Designing a minibinder against a Ketobacter L-2-amino-thiazoline-4-carboxylic acid hydrolase

The chemical problem at this site was how to cover a largely hydrophobic stretch of helices while accommodating the charged and polar groups around it. Leucine and isoleucine side chains offer surface to bury, but burying a nearby arginine or glutamate without a partner generally costs energy. The target was L-2-amino-thiazoline-4-carboxylic acid hydrolase from an unclassified Ketobacter, possibly just one domain of it. All structures and binding outcomes here were computed rather than measured.

Target sequence: MIHAWIFNRAVKRVLRPALPSHRIRKILDLTEAEYKKLPKSDRKETLGMSFIIATCQRNIAFYQSTLQSGISEQDAKLHIENINWEITQLLGSPMWHLSITRGLNSISRIYWIDKVLWGLLFTRPFERVFTSSDADLSFDVVTCPIQAYYKSQGHPDLCYHAACVQDYRLADRWHADFTRTQTLASGAKSCDFKFYVSKDQRV

Starting 77-residue minibinder: MSREELLRKARRVGRRLARFYKEVKREFGGDAGRVFFELFLEFNVLVYDEFGSDLPDSNAAEVMMEIFRVFRREARK

Computed backbone of the complex, before any changes:
């Protein structure tokens, strides 16, 4: 229900500077038609996982629809990055502001936001293992349904643009440095997430 | 943006969230998990629409508390 509205809002905001309104509406209509052709989601999914998979499905549908509308593959991928950044900001920015009400230091605020997002959105079958390192928050993601879904649909290259790149931008929003040296999407056994609270925030 | 303007926006968010809560509770009231998830999404939508990423950290606590104050008041009506 609300997911389609969130996605279409993001598409409009991203495409409005580049395309006239009638082309944006045609792309949205084509995207809905392509979305309806995709396999139905697993009925045993959590609400958070259903939200995430629906986003993946609409990204694929959007990708196909923009190519049908004469938009280059490179531009379609850039639009997906920006669309999903709009969605990521929608979820991330209010959570950052809410974390401030808890009166926590910057490290504890990031821990709290992490716990909320992994409790509500990044539910099973996401799997991660917390790791020991010099980082303030450190874990390996060993099962990523996002990567698996894009691979299963023949679009393994969309995972980076739709999801992996967003982690860097979100960390900046939360005043943390983020490093990752390997990803499941690139063939590694895990994605190694490390977050370092910026020194300015420790004081 | 002035403190008064921020608080006016916060009150608008709180009222809209309370109206939405009443609607989803009426529709899904036997499913507390569903009601909470819908409310979580709508909270994020309303806050992001009013403030974007531009809410100063120094004002965030007061804005959030005003949202919840108005939400609690209006949700009981």
């Amino acid at each position: 229900m609300i997911h389609a509205w969130i996605f279409n809002r993001a598409v409009k905001r991203v495409l409005r500077p580049a395309l006239p309104s009638h082309r944006i509406r045609k792309i949205l209509d084509l995207t809905e038609a392509e979305y309806k052709k995709l396999p139905k989601s697993d009925r045993k999914e959590t609400l958070g996982m259903s939200f995430i998979i629906a986003t993946c499905q609409r990204n694929i549908a959007f990708y196909q629809s923009t190519l049908q509308s004469g938009i280059s593959e490179q531009d379609a991928k850039l639009h997906i990055e920006n669309i999903n950044w709009e969605i990521t900001q929608l979820l991330g920015s209010p959570m950052w502001h809410l974390s401030i009400t808890r009166g926590l230091n910057s490290i504890s605020r990031i821990y709290w936001i992490d716990k909320v997002l992994w409790g509500l959105l990044f539910t099973r079958p996401f799997e991660r293992v917390f790791t020991s390192s010099d980082a303030d928050l450190s874990f390996d993601v060993v099962t990523c349904p996002i990567q698996a879904y894009y691979k299963s649909q023949g679009h393994p290259d969309l995972c980076y643009h739709a999801a992996c790149v967003q982690d860097y931008r979100l960390a900046d929003r939360w005043h943390a440095d983020f490093t990752r040296t390997q990803t499941l999407a690139s063939g590694a056994k895990s994605c190694d997430f490390k977050f370092y609270v910026s020194k300015d925030q420790r004081v | 943006m002035s403190r008064e303007e921020l608080l006016r926006k916060a009150r608008r968010v709180g009222r809209r969230l309370a109206r939405f809560y009443k609607e989803v509770k009426r529709e899904f009231g036997g499913d507390a998990g569903r009601v909470f998830f819908e409310l979580f999404l709508e909270f994020n939508v309303l806050v992001y629409d009013e403030f974007g990423s531009d809410l100063p950290d120094s004002n965030a606590a007061e804005v959030m508390m005003e949202i919840f104050r108005v939400f609690r008041r209006e949700a009981r009506k």

The binder met the target through its second and third helices and the loop between them. Each trial was built on the best design so far and compared with it.

Trial 1 made R34F+E38I+G52L in the binder. R34 had rested against target L47, E38 had grazed target M1 and I2, and G52, in the loop, had brushed target S93 and H97. The variant was predicted to bind far more weakly, and the starting design stayed. No reliable bound structure emerged, so the cause was unclear. Leucine cannot adopt every backbone shape open to glycine, which may have strained the loop, but any of the substitutions could have been responsible.

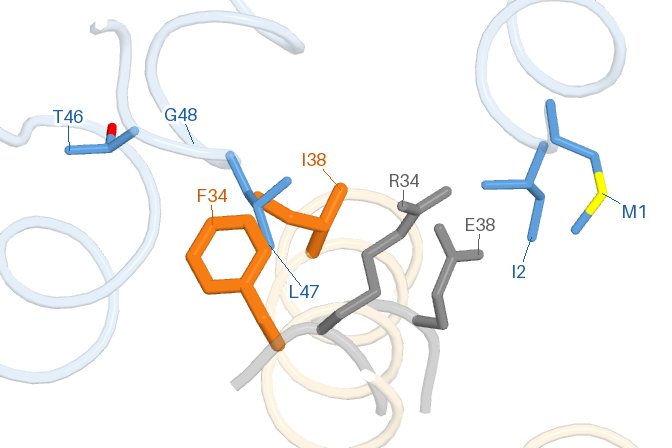
Binder R34F and E38I, overlaid on the earlier pose near target M1, I2 and L47, with old side chains gray, new ones orange and target residues blue. Dashes in these pictures mark polar contacts in a single prediction; the text follows the consensus of the predictions, so the two can differ.

Trial 2 tested A60K in helix 3, where the alanine had nestled against target H97 and I100. This was computed to be highly unfavorable and was dropped. The complex could not be modelled with confidence, but a long, charged lysine plausibly did not fit where a methyl group had sat.

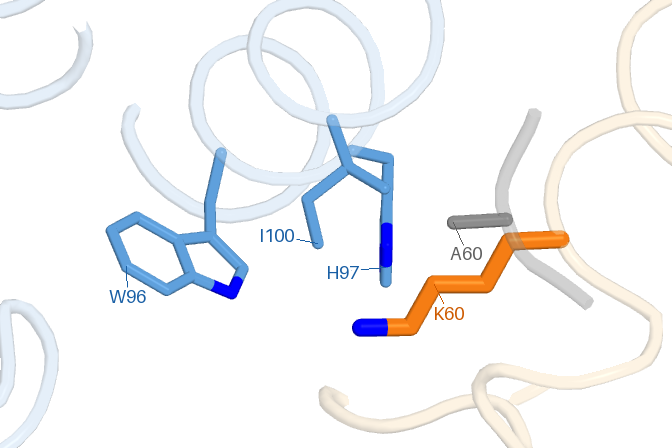
Binder A60K beside target W96, H97 and I100.

Trial 3 combined S53V+E62A+M65N. Loop residue S53 had only skimmed target Q89, S93 and R173, while E62 and M65 in helix 3 had made no lasting contact. The combination was predicted to boost binding and became the best design so far. V53 now leaned on target R173, and binder Y48 gained a hydrogen bond to target E86. A62 and N65 remained off the interface. Valine may have added useful nonpolar contact with the arginine, although its contribution was not isolated.

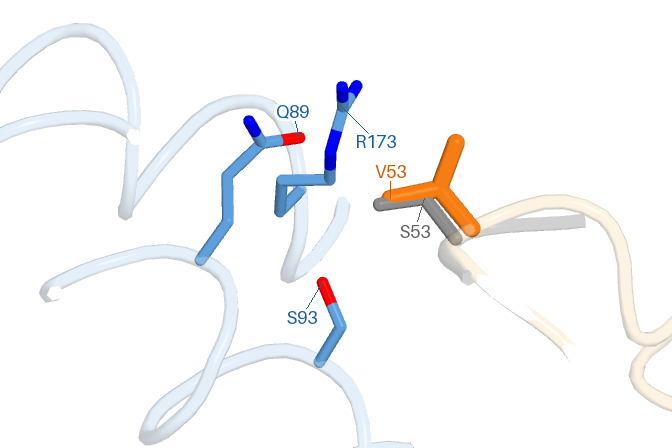
Binder S53V near target Q89, S93 and R173.

Trial 4 tried A60S on the alanine lying against target H97 and I100. Predicted binding was essentially unchanged, and the substitution was not adopted. Serine kept those contacts and added a hydrogen bond to H97 and a backbone hydrogen bond with target T101. Elsewhere, binder F43 lost target L98 and V53 lost R173. Serine was apparently small enough to fit, but those losses, or the cost of stripping water from its hydroxyl, may have offset the new bonds.

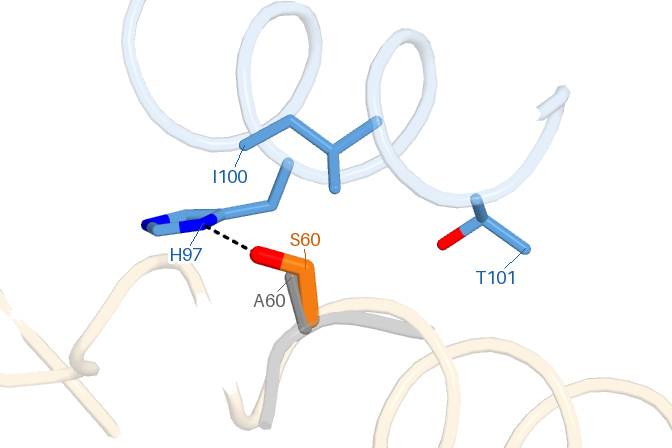
Binder A60S with target H97, I100 and T101.

Trial 5 introduced F40W in helix 2, where the phenylalanine had covered target L120 and L121. This variant was predicted to bind more tightly and was carried forward. Tryptophan retained both leucines and also reached target L91, M95 and L117. Binder F43 picked up M95 and G52 formed a backbone hydrogen bond with target S93, although F37 lost target F51. The larger indole ring probably filled a hydrophobic hollow that phenylalanine had only partly occupied.

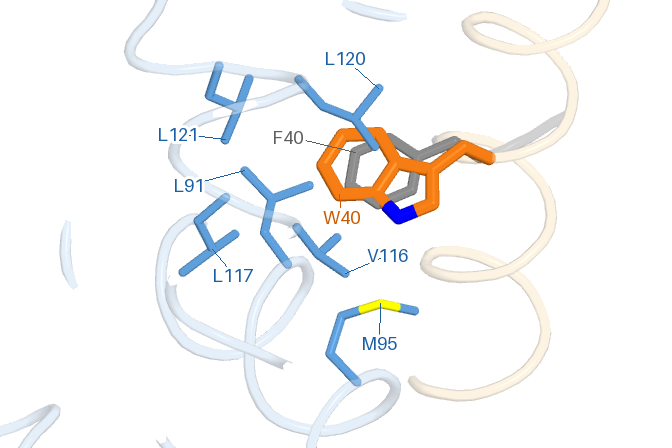
Binder F40W among target L91, M95, L117, L120 and L121.

Trial 6 brought together F37I+E38P+D57Y. F37 had lain across target L47, G48 and L121, and E38 had lightly touched target I2. D57, in helix 3, had contacted target I100 and formed a salt bridge with target R109. The variant scored far below the best design so far and was discarded, with no trustworthy binding geometry. Proline can disrupt a helix, and the other substitutions removed an aromatic ring and a charge pair, so several causes were possible.

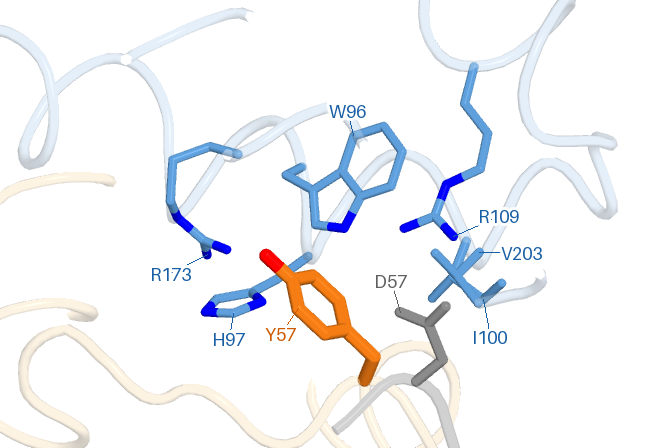
Binder D57Y, overlaid on the earlier pose near target W96, I100 and R109.

In trial 7, the substitutions were V45N+L55Q+D57F. V45 in helix 2 had sat among target W5, I6 and L90, loop residue L55 against target H97, and D57 by I100 and R109. Binding was predicted to be much worse, so none was kept, and the model settled on no dependable complex. Putting amides at nonpolar contacts while replacing a charge with a hydrophobic ring probably mismatched the surface.

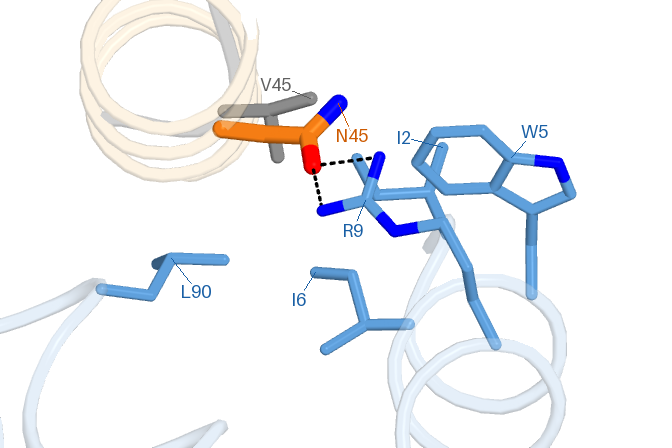
Binder V45N near target W5, I6 and L90.

Trial 8 made D57K alone, reversing the charge of the aspartate that touched target I100 and paired with R109. It was predicted to diminish binding sharply and was set aside. Lysine still reached I100 but placed its positive charge close to R109. Binder A60 also lost target H97, while F37 regained target F51. Trading attraction for repulsion was the likeliest explanation.

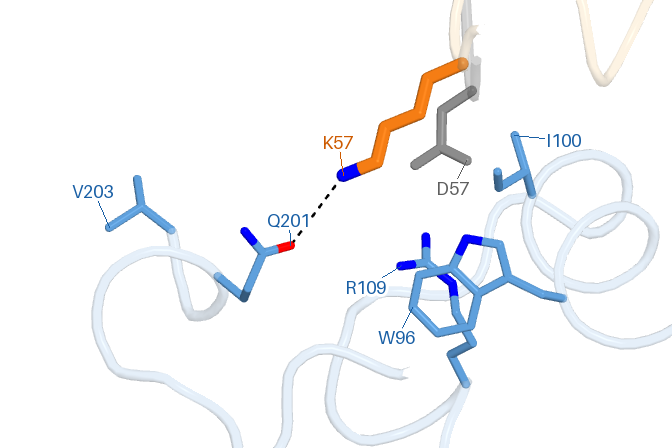
Binder D57K with target W96, I100 and R109.

Trial 9 examined another aspartate with D49M. In helix 2, D49 had formed a salt bridge with target R9. The variant scored about level with the best design so far, which stayed in place. Methionine lay along target W5 and R9, suggesting that nonpolar contact could make up for this particular salt bridge.

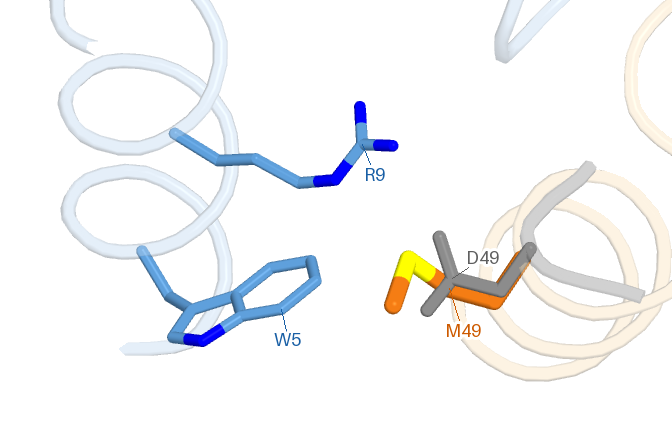
Binder D49M beside target W5 and R9.

Trial 10 tested F43S+V53N+D57W. F43 in helix 2 had contacted target M95 and L98, V53 had leaned on R173, and D57 had met I100 and R109. The set was computed to be strongly unfavorable and went no further. Its placement on the target was uncertain. Losing hydrophobic contact at 43 or 53 may have hurt, as may replacing the acid at 57 with a bulky ring.

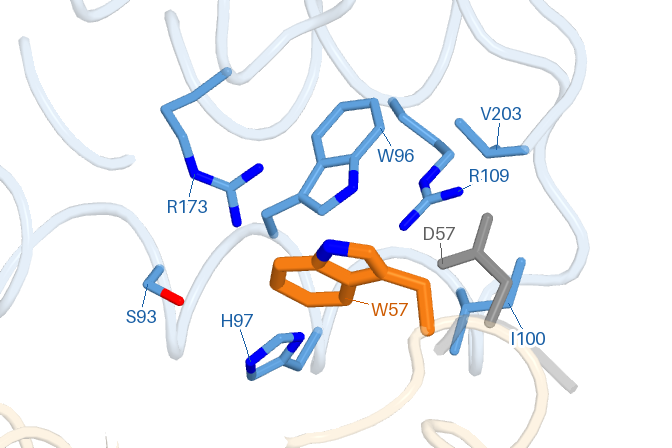
Binder D57W, overlaid on the earlier pose near target W96, I100, R109 and R173.

Trial 11 changed helix 2 with F37Q+V47M+Y48E. F37 had covered target L47, G48 and L121, and V47 had touched target P94. Y48 had stretched along target R9, Q89 and L90 and hydrogen-bonded to E86. This design was predicted to bind much more weakly and was abandoned, with no credible bound arrangement to inspect. Removing the aromatic rings probably sacrificed buried surface, and glutamate at 48 might have been repelled by E86.

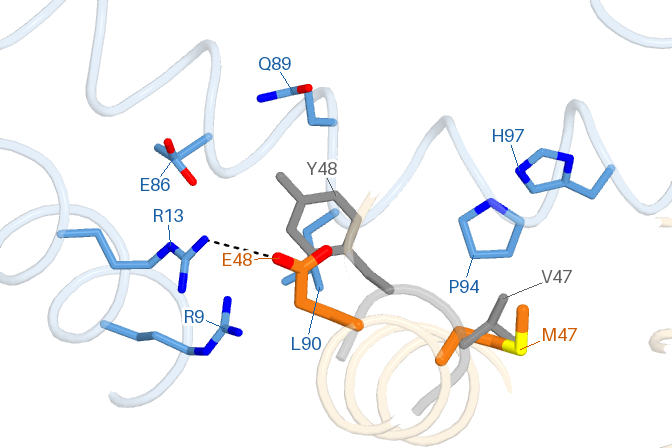
Binder Y48E and V47M near target R9, E86, Q89, L90 and P94.

Trial 12 applied F37L by itself to the ring spanning target L47, G48 and L121. The variant scored far below the best design so far and was not retained. Leucine reached only L47. Binder A61 gained contact with target T101, but G52 lost its backbone hydrogen bonds with target S93 and H97, and D57 lost its salt bridge. Hydrophobicity alone seemed insufficient: the broad, flat ring may have helped seat the whole binder.

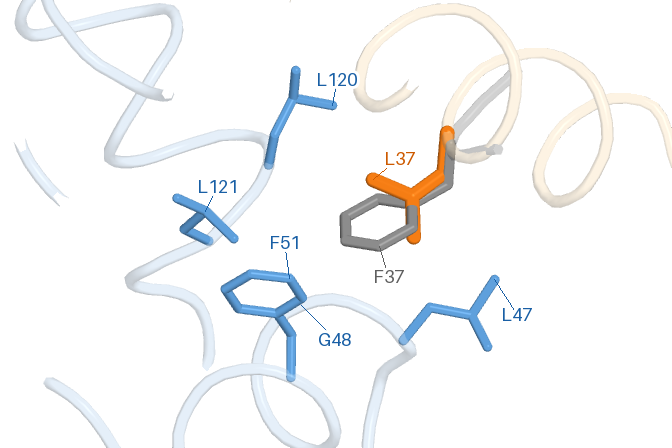
Binder F37L with target L47, G48, F51 and L121.

Trial 13 consisted of F36S+E38A+L55M. F36 in helix 2 had rested on target L120, E38 had grazed I2, and L55 had contacted H97. These substitutions were predicted to diminish binding and were left behind. M55 preserved the H97 contact, but neither S36 nor A38 stayed in touch with the target, and G52 lost its backbone hydrogen bonds. Uncovering L120 was a plausible cost, though it was not tested separately.

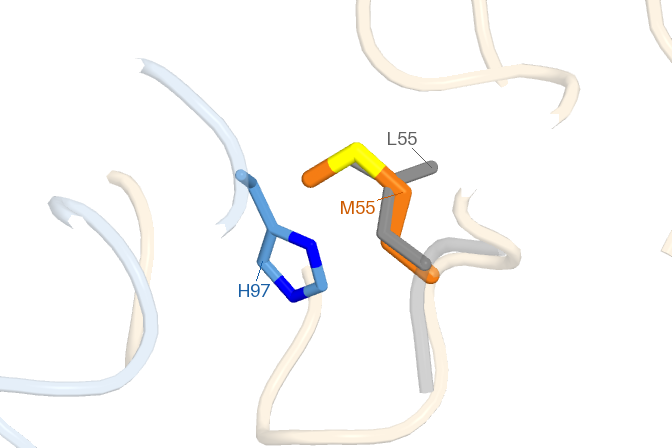
Binder L55M beside target H97.

Trial 14 altered helix 3 with D57E+A60S+M64F. D57 had met target I100 and R109, A60 had touched H97, and M64 had lain against H97, L98 and T101. The variant was predicted to bind better and became the best design so far. E57 kept I100, reached target H175 and hydrogen-bonded to both W96 and H175, with no R109 salt bridge. S60 contacted H97 and I100 and made the same hydrogen bonds as in trial 4. F64 added target P94 to the methionine's contacts. Binder A61 gained T101, while F43 lost L98 and G52 lost its backbone hydrogen bonds.

The longer acid and the new ring may both have improved the fit. A60S alone had been neutral in an earlier design, but no substitution here could be credited individually.

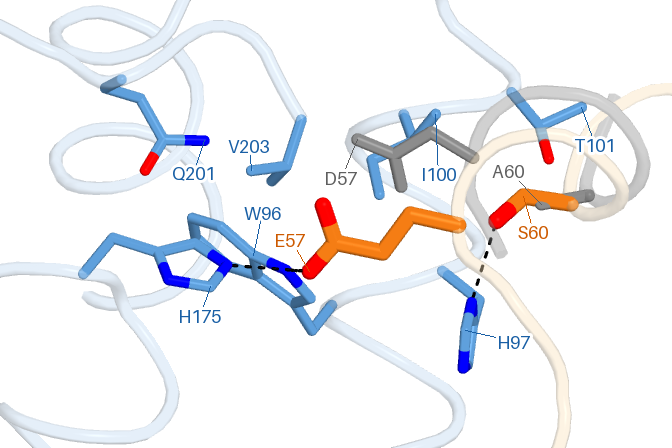
Binder D57E and A60S with target W96, H97, I100, T101 and H175.

Trial 15 tried F37L+E38K+V47I. By then F37 lay on target L47 and G48, E38 brushed I2, and V47 touched P94. The design was predicted to bind worse and was passed over. L37 contacted L47 and L120, I47 kept P94, and K38 had no persistent partner. Binder R34, W40 and L41 lost target L47, L121 and I2, respectively. That loosening along helix 2 was consistent with the earlier F37L result, although the accompanying substitutions could have contributed.

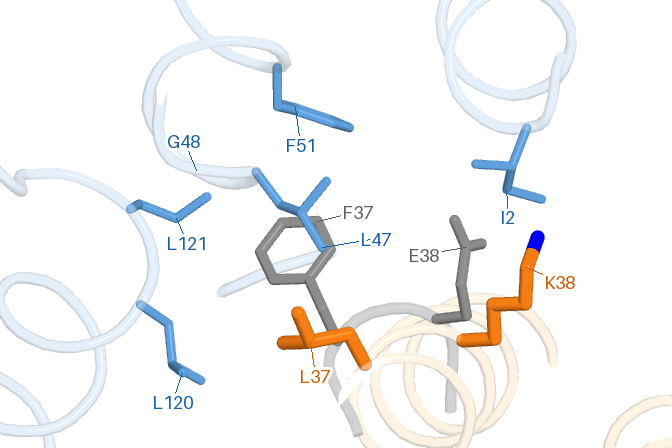
Binder F37L and E38K near target I2, L47, G48 and L120.

Trial 16 made F36T+F43L+D49W. F36 had contacted target L120, F43 had contacted M95, and D49 had paired with R9. The combination was computed to be unfavorable and was not adopted. T36 fell out of contact, L43 only skimmed M95, and W49 lay against target W5 and R9. Binder Y48 gained a hydrogen bond to target R13 but lost one to Q89, and V53 gained Q89 contact and a backbone hydrogen bond with R173. Meanwhile, L41 lost I2 and V45 lost L90. Since methionine had been tolerated at 49, shrinking the phenylalanines seemed the likelier cause, though tryptophan's bulk could not be ruled out.

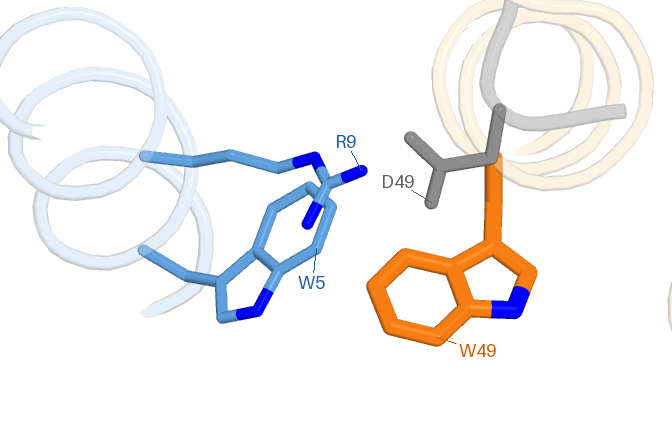
Binder D49W beside target W5 and R9.

The best design overall came from trial 14 and carried F40W+S53V+D57E+A60S+E62A+M64F+M65N. It was predicted to bind far more tightly than the starting design, with a confidently modelled interface.

Final sequence: MSREELLRKARRVGRRLARFYKEVKREFGGDAGRVFFELWLEFNVLVYDEFGVDLPESNSAAVFNEIFRVFRREARK

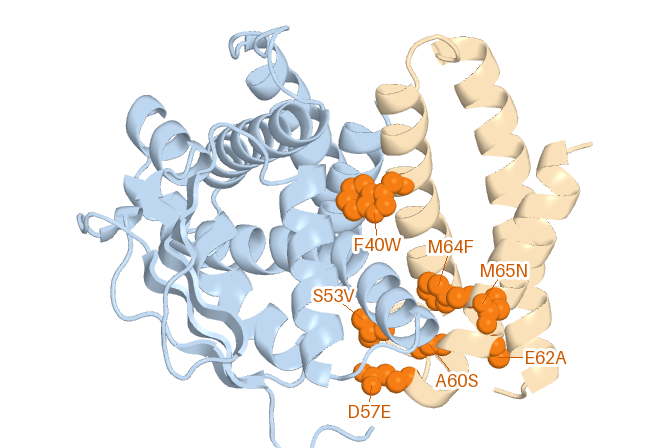
The final complex, with the target pale blue, the binder pale orange and side chains that differ from the start shown as orange spheres.

For this target, the predictions favored an aromatic face on binder helix 2. The clearest cases were tryptophan at 40, against target L91, M95, L120 and L121, and phenylalanine at 37, over target L47 and G48. Evidence for binder F36, F43 and Y48 came only from combined substitutions. Binder L41, N44, V45 and V47 completed that face, and position 49 accepted either aspartate or methionine.

In the loop and helix 3, the predictions favored an acid at binder position 57 and a small alanine or serine at 60, near target H97 and I100. Binder V53 by target R173, E57 by W96 and H175, and F64 over P94, H97, L98 and T101 each arrived in a favorable combination. The clearest things to avoid were lysine at 57 or 60 and leucine at 37. Aromatic rings at 57, proline in helix 2 and polar replacements on the hydrophobic face were also suspect, appearing only in combinations predicted to bind more weakly.